# Mutating a minibinder against a hemerythrin domain-containing protein

The surface covered by the starting binder was a largely helical face of a hemerythrin domain-containing protein from Gammaproteobacteria, where acidic side chains lay among leucines and isoleucines, next to a short loop. The binder, a 70-residue miniprotein, met this face mainly through its third helix, which is rich in arginine and lysine, with a smaller contribution from its first.

Target sequence: MQIRFIDPATNFSDGIKVIRAYHDHLLEQGQRLLELISAIEAQGVDADRASHLAGLYAYYQRANVLHHQDEERALFPAIIGQDLLIDGMIERLTLDHEEIEESWRVLEIDLKAILECHDVPDQLGVKAARFEKLQREHLIRENEDFLPLLEKRLTPAQRIEMGRVMASIRNH

Starting binder: MSARERAEEFARQMMRVAVRVEAGGSPREGLRILERKAEEYLPLVPGDPRAEKRVRRILALRRQSLEKRL

A model of the two together, with the target as the first chain:
Amino acid sequence: MQIRFIDPATNFSDGIKVIRAYHDHLLEQGQRLLELISAIEAQGVDADRASHLAGLYAYYQRANVLHHQDEERALFPAIIGQDLLIDGMIERLTLDHEEIEESWRVLEIDLKAILECHDVPDQLGVKAARFEKLQREHLIRENEDFLPLLEKRLTPAQRIEMGRVMASIRNH
Amino acid sequence: MSARERAEEFARQMMRVAVRVEAGGSPREGLRILERKAEEYLPLVPGDPRAEKRVRRILALRRQSLEKRL
């Protein structure tokens, strides 16, 4: 069975809606990842757990990249340069992306070992918890601090243009 | 100085430029400094993909910020 990425966003007419769709899905999938990893640590790998892990692996291989690109190529450029506070928030959020991407890279080595060899590495749960925590805290900062600011300042035309850029990232 | 420390120093220098421009300095002069520092720092971080990626991300962010202020 081929494992395919299913994009959480289905409508690119409003870039803010694309971002919020990704936030909702990433938060949900993070919880599912921790539950699956806990079960694998406790009970090992079986056909069902391997199948679910392959799905989560395929999801994260694309979703993190697309989400960070949507933000860095469409969302942040729409508001950067207004003042030092906003630029500082954007810098922090961009550095969060680096930490999240690195923590995924570390975790994905373990996930590949499980999927390819059914080996369960000793520190699997620690790596999964670190990735989920970094991502969850980043998404909370965006949802509570950054997105409300953007929704007050962005015009409908800017939200449409962000959506167009996001669609173009996927269509190369 | 390690590649990571060089990337952190690049970030600090870009923050100093941003502060100067916020205080009334020239965004055009800020852009010249930014490009010169990028040329200085990018050759110093090869062999460390994280450090190189960080420098490029900060560069893109700060360039966009300064360009919007022209």

All structures and outcomes described here were computed, and none was checked by experiment. Each design was made by mutating the running best, initially the starting binder, and was compared with it.

## 1. A18F

Ala18, on the binder's first helix, only grazed the target's Leu84. Replacing it with phenylalanine was expected to reduce affinity greatly. The complex could no longer be modelled with confidence, so no new contacts could be read. An aromatic ring may have been too bulky for the space around the alanine.

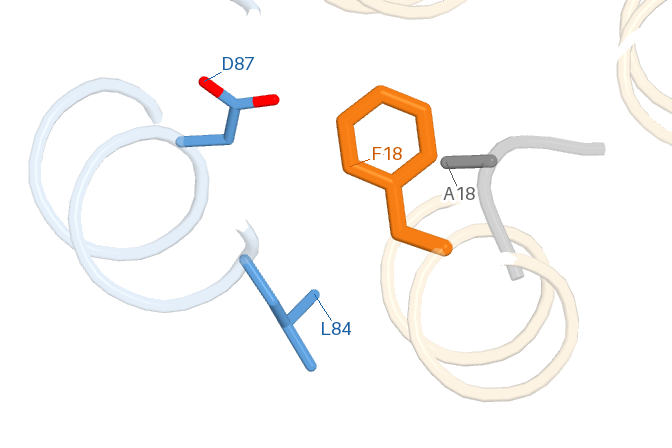
A18F beside target Leu84 and Asp87, with the old side chain in gray, the new one in orange and target residues in blue. Dashes in these pictures mark polar contacts in a single prediction; the text counts only contacts that most of the models share.

## 2. R62K

Arg62, on the binder's third helix, formed a salt bridge with target Glu91. With lysine in its place, predicted affinity fell, and no reliable binding mode emerged. Positive charge alone was evidently insufficient here, perhaps because lysine lacks the reach and the broad, flat end of arginine.

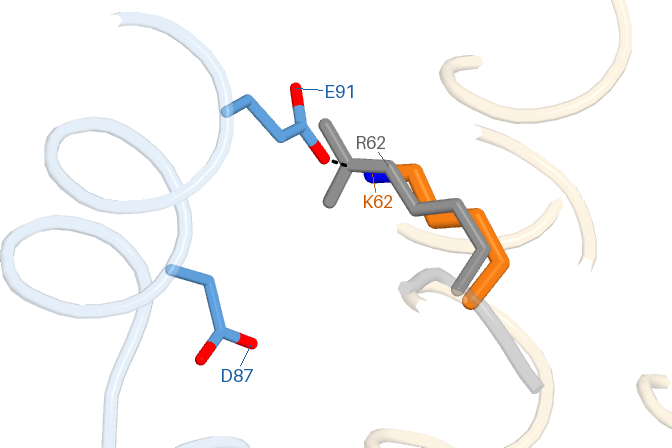
R62K with target Asp87 and Glu91.

## 3. R54A

The binder's Arg54, also on the third helix, lay against target Leu95 and paired with Glu98. Cutting it back to alanine made predicted affinity rise sharply, and this design became the running best.

Ala54 hardly reached either target residue, but the binder's Arg4 now rested on target Leu95 and Glu99 and formed a salt bridge with Asp96. Removing the long side chain may have let the first helix approach this patch, trading one arginine's contacts for another's.

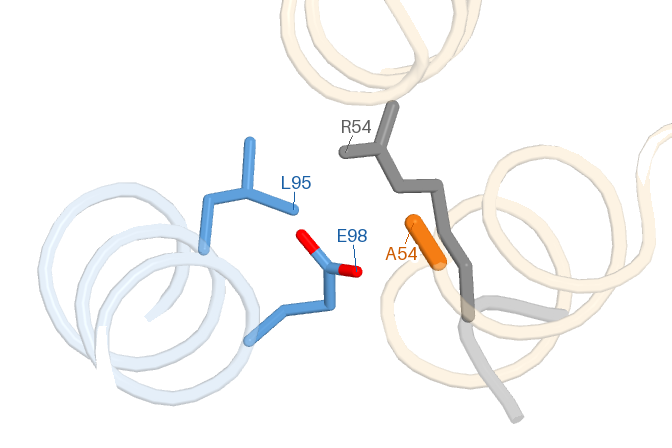
R54A with target Leu95 and Glu98.

## 4. E67R

Glu67, on the binder's third helix, had no lasting contact with the target. Reversing its charge was expected to reduce affinity, and the mutation was dropped. Arg67 found no partner either, while the binder's Lys53 came close to the like-charged target Arg105. That repulsion may have contributed, although the contacts did not show how a change at position 67 would bring it about.

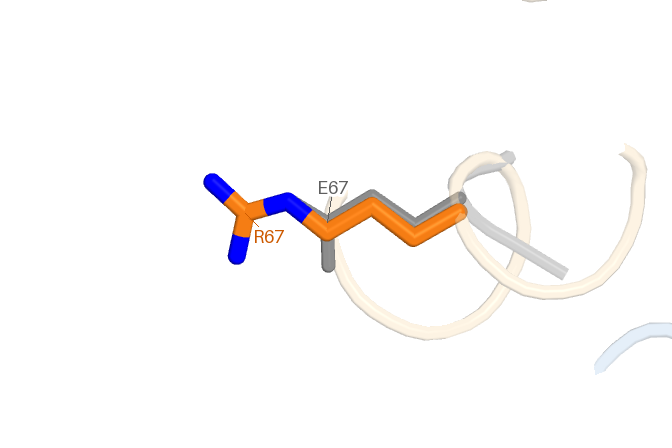
E67R, with no target residue near enough to be drawn.

## 5. A60R/L61I/R62F

These mutations altered consecutive residues of the binder's third helix. Ala60 made no steady contact, Leu61 sat against target Ile80, Ile90, Glu91 and Thr94, and Arg62 formed salt bridges with Asp87 and Glu91. Predicted affinity fell steeply, and the binder could not be placed with confidence. Losing the salt bridges was a plausible cost, but the effect could not be assigned to any one mutation.

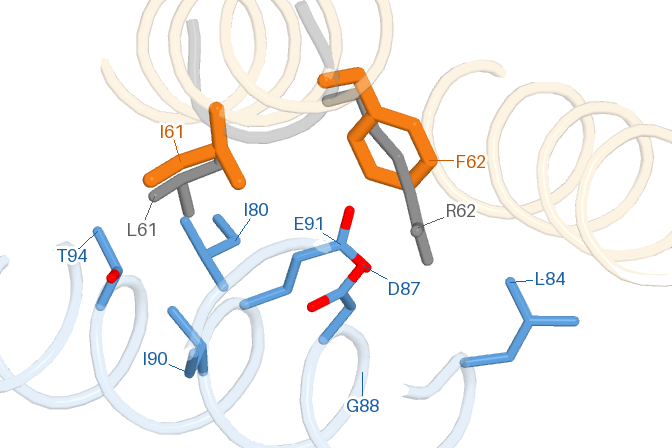
L61I and R62F, laid onto the earlier design's pose, with target residues including Ile80, Leu84, Asp87 and Glu91.

## 6. L61I

Here only the binder's Leu61 was changed, at its seat among target Ile80, Ile90, Glu91 and Thr94. Predicted affinity fell, leaving the R54A design as the running best.

Ile61 kept most of these neighbours, lost Glu91 and added Glu72, Phe76 and Pro77. Elsewhere, the binder's Arg50 lost its salt bridge to target Glu102, its Lys68 lost a hydrogen bond to the backbone of target Ile80, and its Lys53 approached target Arg105. Isoleucine branches closer to the backbone than leucine, and accommodating it may have nudged the helix away from its polar partners.

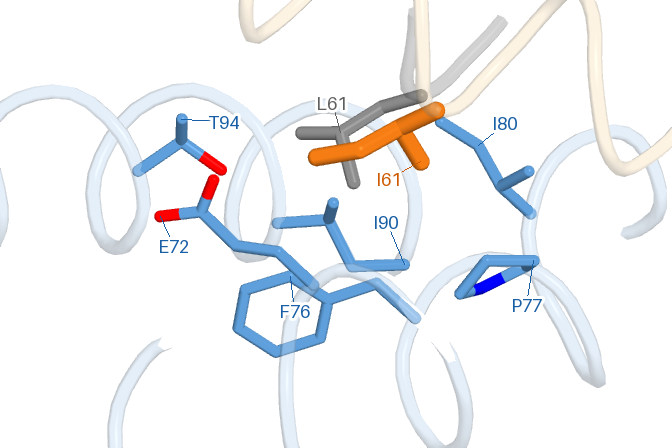
L61I, with the old binder laid onto the new pose, among target Glu72, Phe76, Pro77, Ile80, Ile90 and Thr94.

## 7. A54R/L61I/R62F

This design restored the binder's Arg54 and changed positions 61 and 62. Beforehand, Ala54 skimmed target Leu95 and Glu98, Leu61 lay among Ile80, Ile90, Glu91 and Thr94, and Arg62 paired with Asp87 and Glu91. The combination was expected to enhance affinity and became the running best.

The binder shifted on the target. Arg54 lay along target Leu95 and formed a salt bridge with Glu91, Ile61 met Ile80, Asp87 and Glu91, and Phe62 covered Leu84 and Gly88. On the first helix, Arg4 gave up its contacts, while Met15 settled onto target Leu85 and Gly88, and Ala18 onto Leu84.

Glycine has no side chain, so target Gly88 probably left room for a ring to lie beside the leucines. Arg54 may also have replaced Arg62 as the partner of target Glu91, which would fit the poor result of design 5, where neither arginine was present. That design also carried A60R, however, so the gain here belonged to the combination.

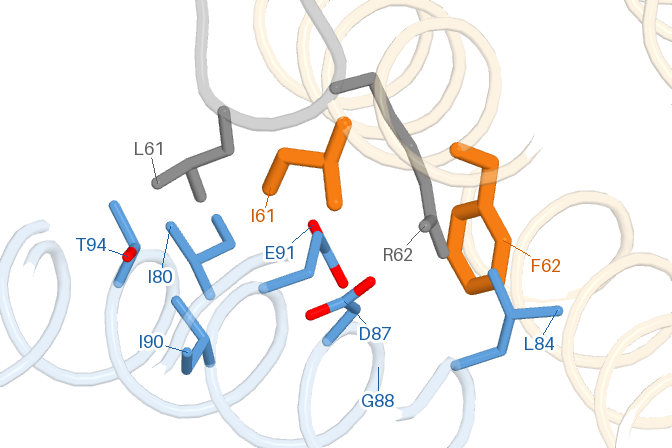
L61I and R62F with target residues including Ile80, Leu84, Asp87, Gly88 and Glu91.

## 8. F62P

The binder's Phe62, lying over target Leu84 and Gly88, was changed to proline. A large fall in predicted affinity followed, with no dependable model of the complex. Proline removes the ring and cannot donate a backbone hydrogen bond, so it probably both uncovered the hydrophobic patch and distorted the third helix.

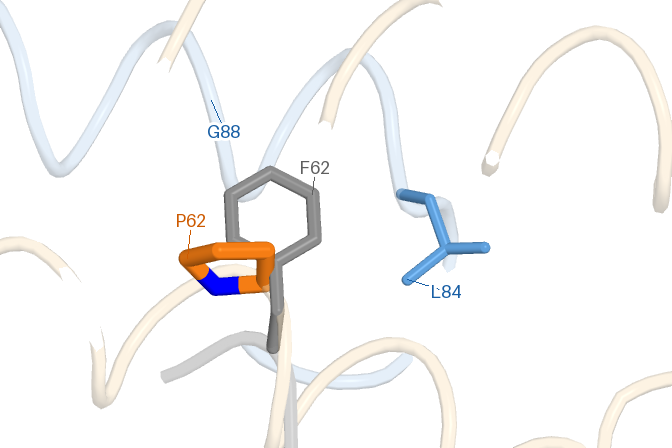
F62P, laid onto the earlier design's pose, with target Leu84 and Gly88.

## 9. E8W/R57K/L66F

In the binder, Glu8 had no steady partner, Arg57 rested on target Thr94 and bridged Glu91 and Glu98, and Leu66 touched target Leu84. Together, the mutations were expected to reduce affinity severely, and the binder's position became uncertain. Lysine may have been unable to span the glutamates, or phenylalanine may have crowded target Leu84, but neither these effects nor that of the tryptophan could be separated.

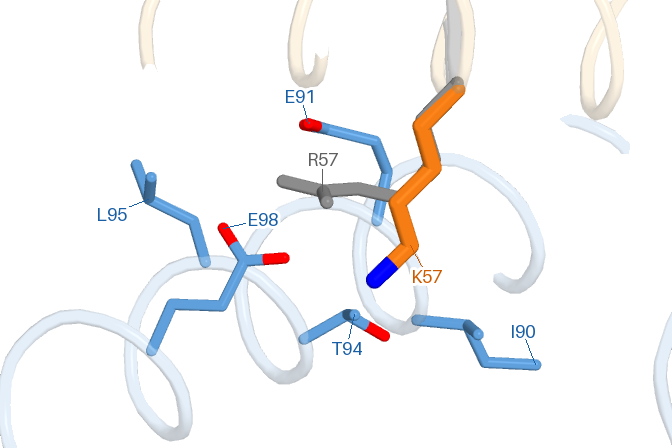
R57K, laid onto the earlier design's pose, with target Ile90, Glu91, Thr94, Leu95 and Glu98.

## 10. E8D/V21F/K53T

The binder's Glu8 lay clear of the target, its Val21 touched target Leu84, and its Lys53 formed a salt bridge with target Glu98. Predicted affinity fell, and the running best was kept.

Asp8 remained out of contact, Phe21 still met target Leu84, and Thr53 lost hold of Glu98. The binder's Ala18, Phe62 and Ser65 gained contacts with target Leu85, Asp87 and the Gly81 backbone, respectively, but its Glu22 and Arg69 no longer lay against Leu84. The missing salt bridge and the rearrangement around the larger ring could each have contributed.

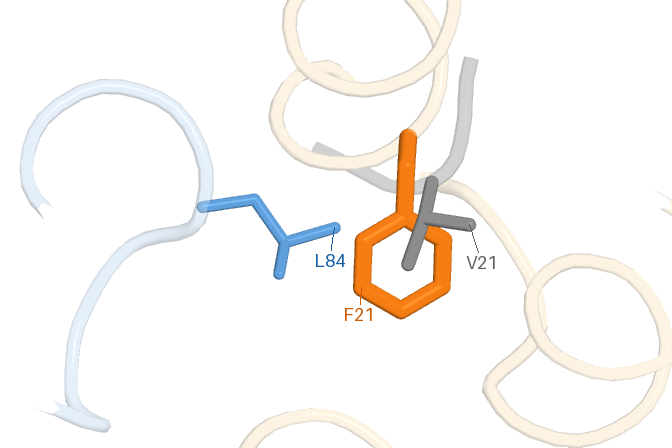
V21F with target Leu84.

## 11. A18K/R54Y/I61K

All the mutated binder residues lay in the interface: Ala18 against target Leu84, Arg54 against Leu95 and paired with Glu91, and Ile61 against Ile80, Asp87 and Glu91. Predicted affinity dropped sharply, and no trustworthy pose was found. The design put charges at hydrophobic contacts while removing one that had a partner, and any of these changes might have been responsible.

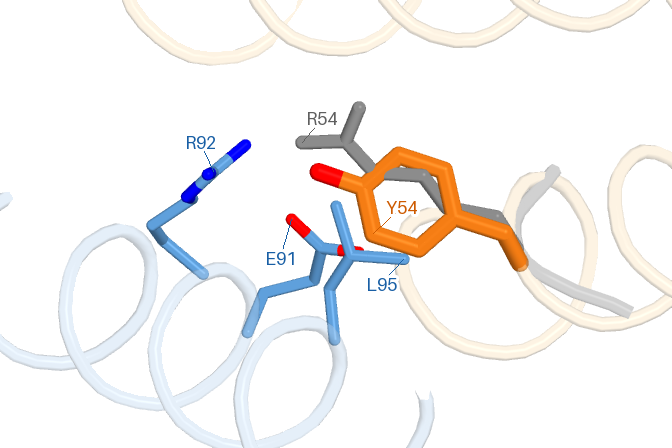
R54Y, laid onto the earlier design's pose, with target Glu91, Arg92 and Leu95.

## 12. I61V

The binder's Ile61, in contact with target Ile80, Asp87 and Glu91, was shortened by one carbon to valine. This was expected to reduce affinity. Val61 still reached Ile80 and Asp87 but no longer Glu91, suggesting that the full length of isoleucine helped to fill the space in this pose.

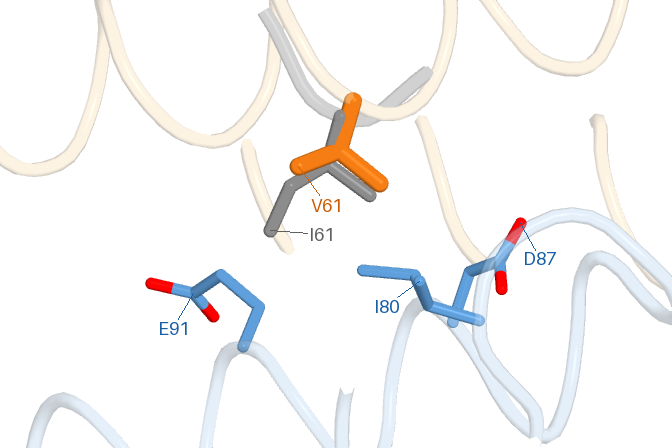
I61V with target Ile80, Asp87 and Glu91.

## 13. A18V/V19W/K68I

On the binder's first helix, Ala18 sat against target Leu84 and Val19 just brushed Leu85; on its third, Lys68 only skirted target Ile80 and Gly81. The fall in predicted affinity was large, and the model gave no confident arrangement of the two proteins. As in designs 1 and 11, position 18 had been enlarged, which was consistent with a tight space there, though the other mutations could equally have been the cause.

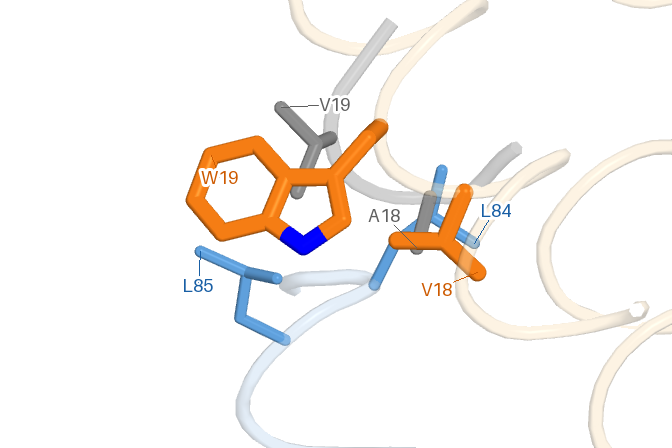
A18V and V19W with target Leu84 and Leu85.

## 14. E22N/R57K/I61Y

The binder's Glu22 made a hydrogen bond to the backbone of target Leu84 but lay against the like-charged Asp83. Its Arg57 bridged target Glu91 and Glu98, and its Ile61 met Ile80, Asp87 and Glu91. Mutating them together was expected to reduce affinity greatly, and left the binding mode unresolved. Tyrosine may have overfilled position 61, and R57K recurred from design 9, but neither was tested alone.

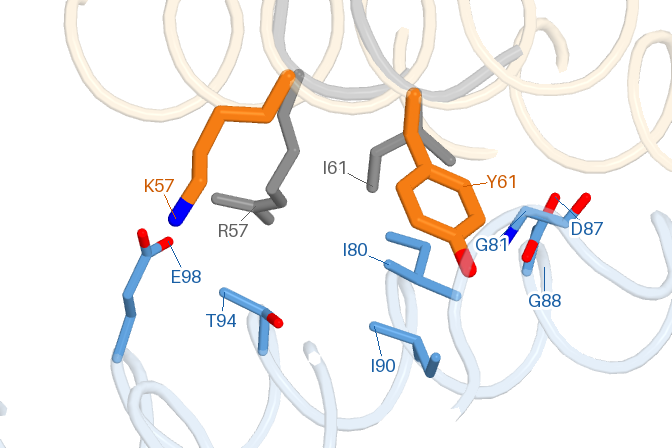
I61Y and R57K, laid onto the earlier design's pose, with target residues including Ile80, Asp87, Thr94 and Glu98.

## 15. E22M/R57E/R69Y

The binder's Glu22 contacted target Asp83 and Leu84, its Arg57 paired with Glu91 and Glu98, and its Arg69 touched Leu84 and made a hydrogen bond to the Gln82 backbone. Predicted affinity fell heavily, and the complex could not be modelled reliably. Placing a glutamate between the target's glutamates would turn attraction into repulsion, a likely cause, although the possible loss of hydrogen bonds from positions 22 and 69 could also have mattered.

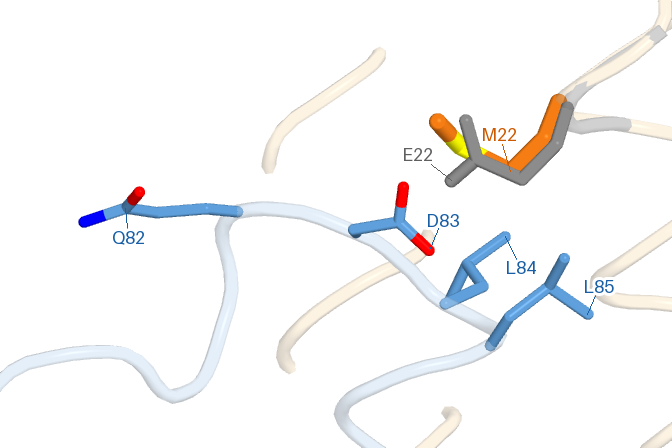
E22M, laid onto the earlier design's pose, with target Gln82, Asp83, Leu84 and Leu85.

## 16. E22N

This design changed only the binder's Glu22, which lay beside target Asp83 and was hydrogen-bonded to the Leu84 backbone. Predicted affinity was essentially unchanged, and the running best was retained.

Asn22 formed a hydrogen bond with target Asp83 but lost the contacts with Leu84, while the binder's Ala18 gained one with Leu85. Relief of the charge repulsion may have roughly offset what was lost. The result also suggested that the fall in design 14 owed more to its other mutations.

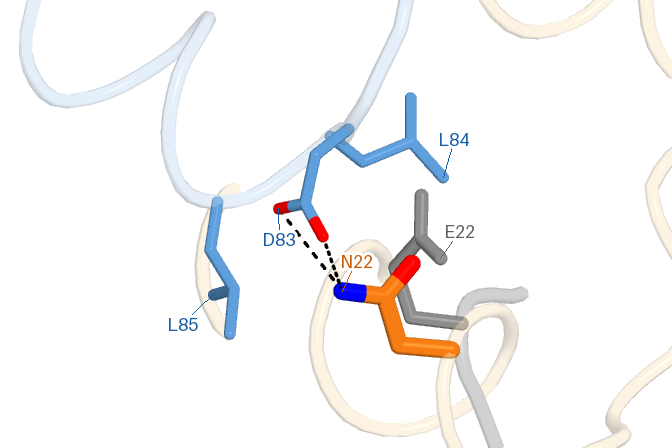
E22N with target Asp83, Leu84 and Leu85.

## The final design and what the target favors

Design 7 was the best overall, with a confidently modelled interface and a predicted affinity far above that of the starting binder. Because position 54 had returned to arginine, it differed from the start only by L61I/R62F.

Final binder: MSARERAEEFARQMMRVAVRVEAGGSPREGLRILERKAEEYLPLVPGDPRAEKRVRRILAIFRQSLEKRL

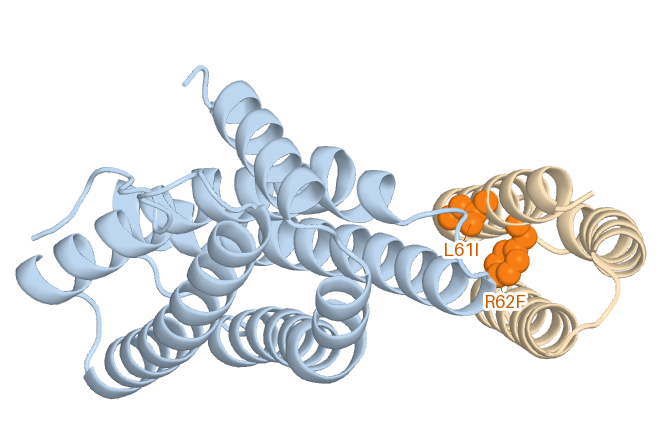
The whole final complex, with the target in pale blue, the binder in pale orange and the side chains that differ from the start as orange spheres.

The predictions favored a binder that covered the target's Leu84, Leu85 and Gly88 with nonpolar side chains: phenylalanine at 62, supported by Met15, Val21, Leu66 and a small alanine at 18. Beside these, position 61 suited isoleucine better than the shorter valine, and the binder's Ser65 and Arg69 added hydrogen bonds to target Asp87 and the Gln82 backbone. Position 22 accepted either glutamate or asparagine.

Further along, the target's Glu91, Glu98 and Glu102 were met by long, positive side chains at binder positions 50, 53, 54 and 57. These preferences depended on the pose: alanine was favored at 54 alongside Leu61 and Arg62, whereas Ile61 and Phe62 were favored only together with Arg54.

The predictions argued against bulk at 18, proline at 62 and, on the weaker evidence of combined mutations, replacing Arg57 or putting lysine or tyrosine at 61. Added positive charge without a partner, as at 67, was also disfavored. The preferred design paired basic residues with specific target carboxylates and fitted hydrophobic ones closely around the target's Leu84.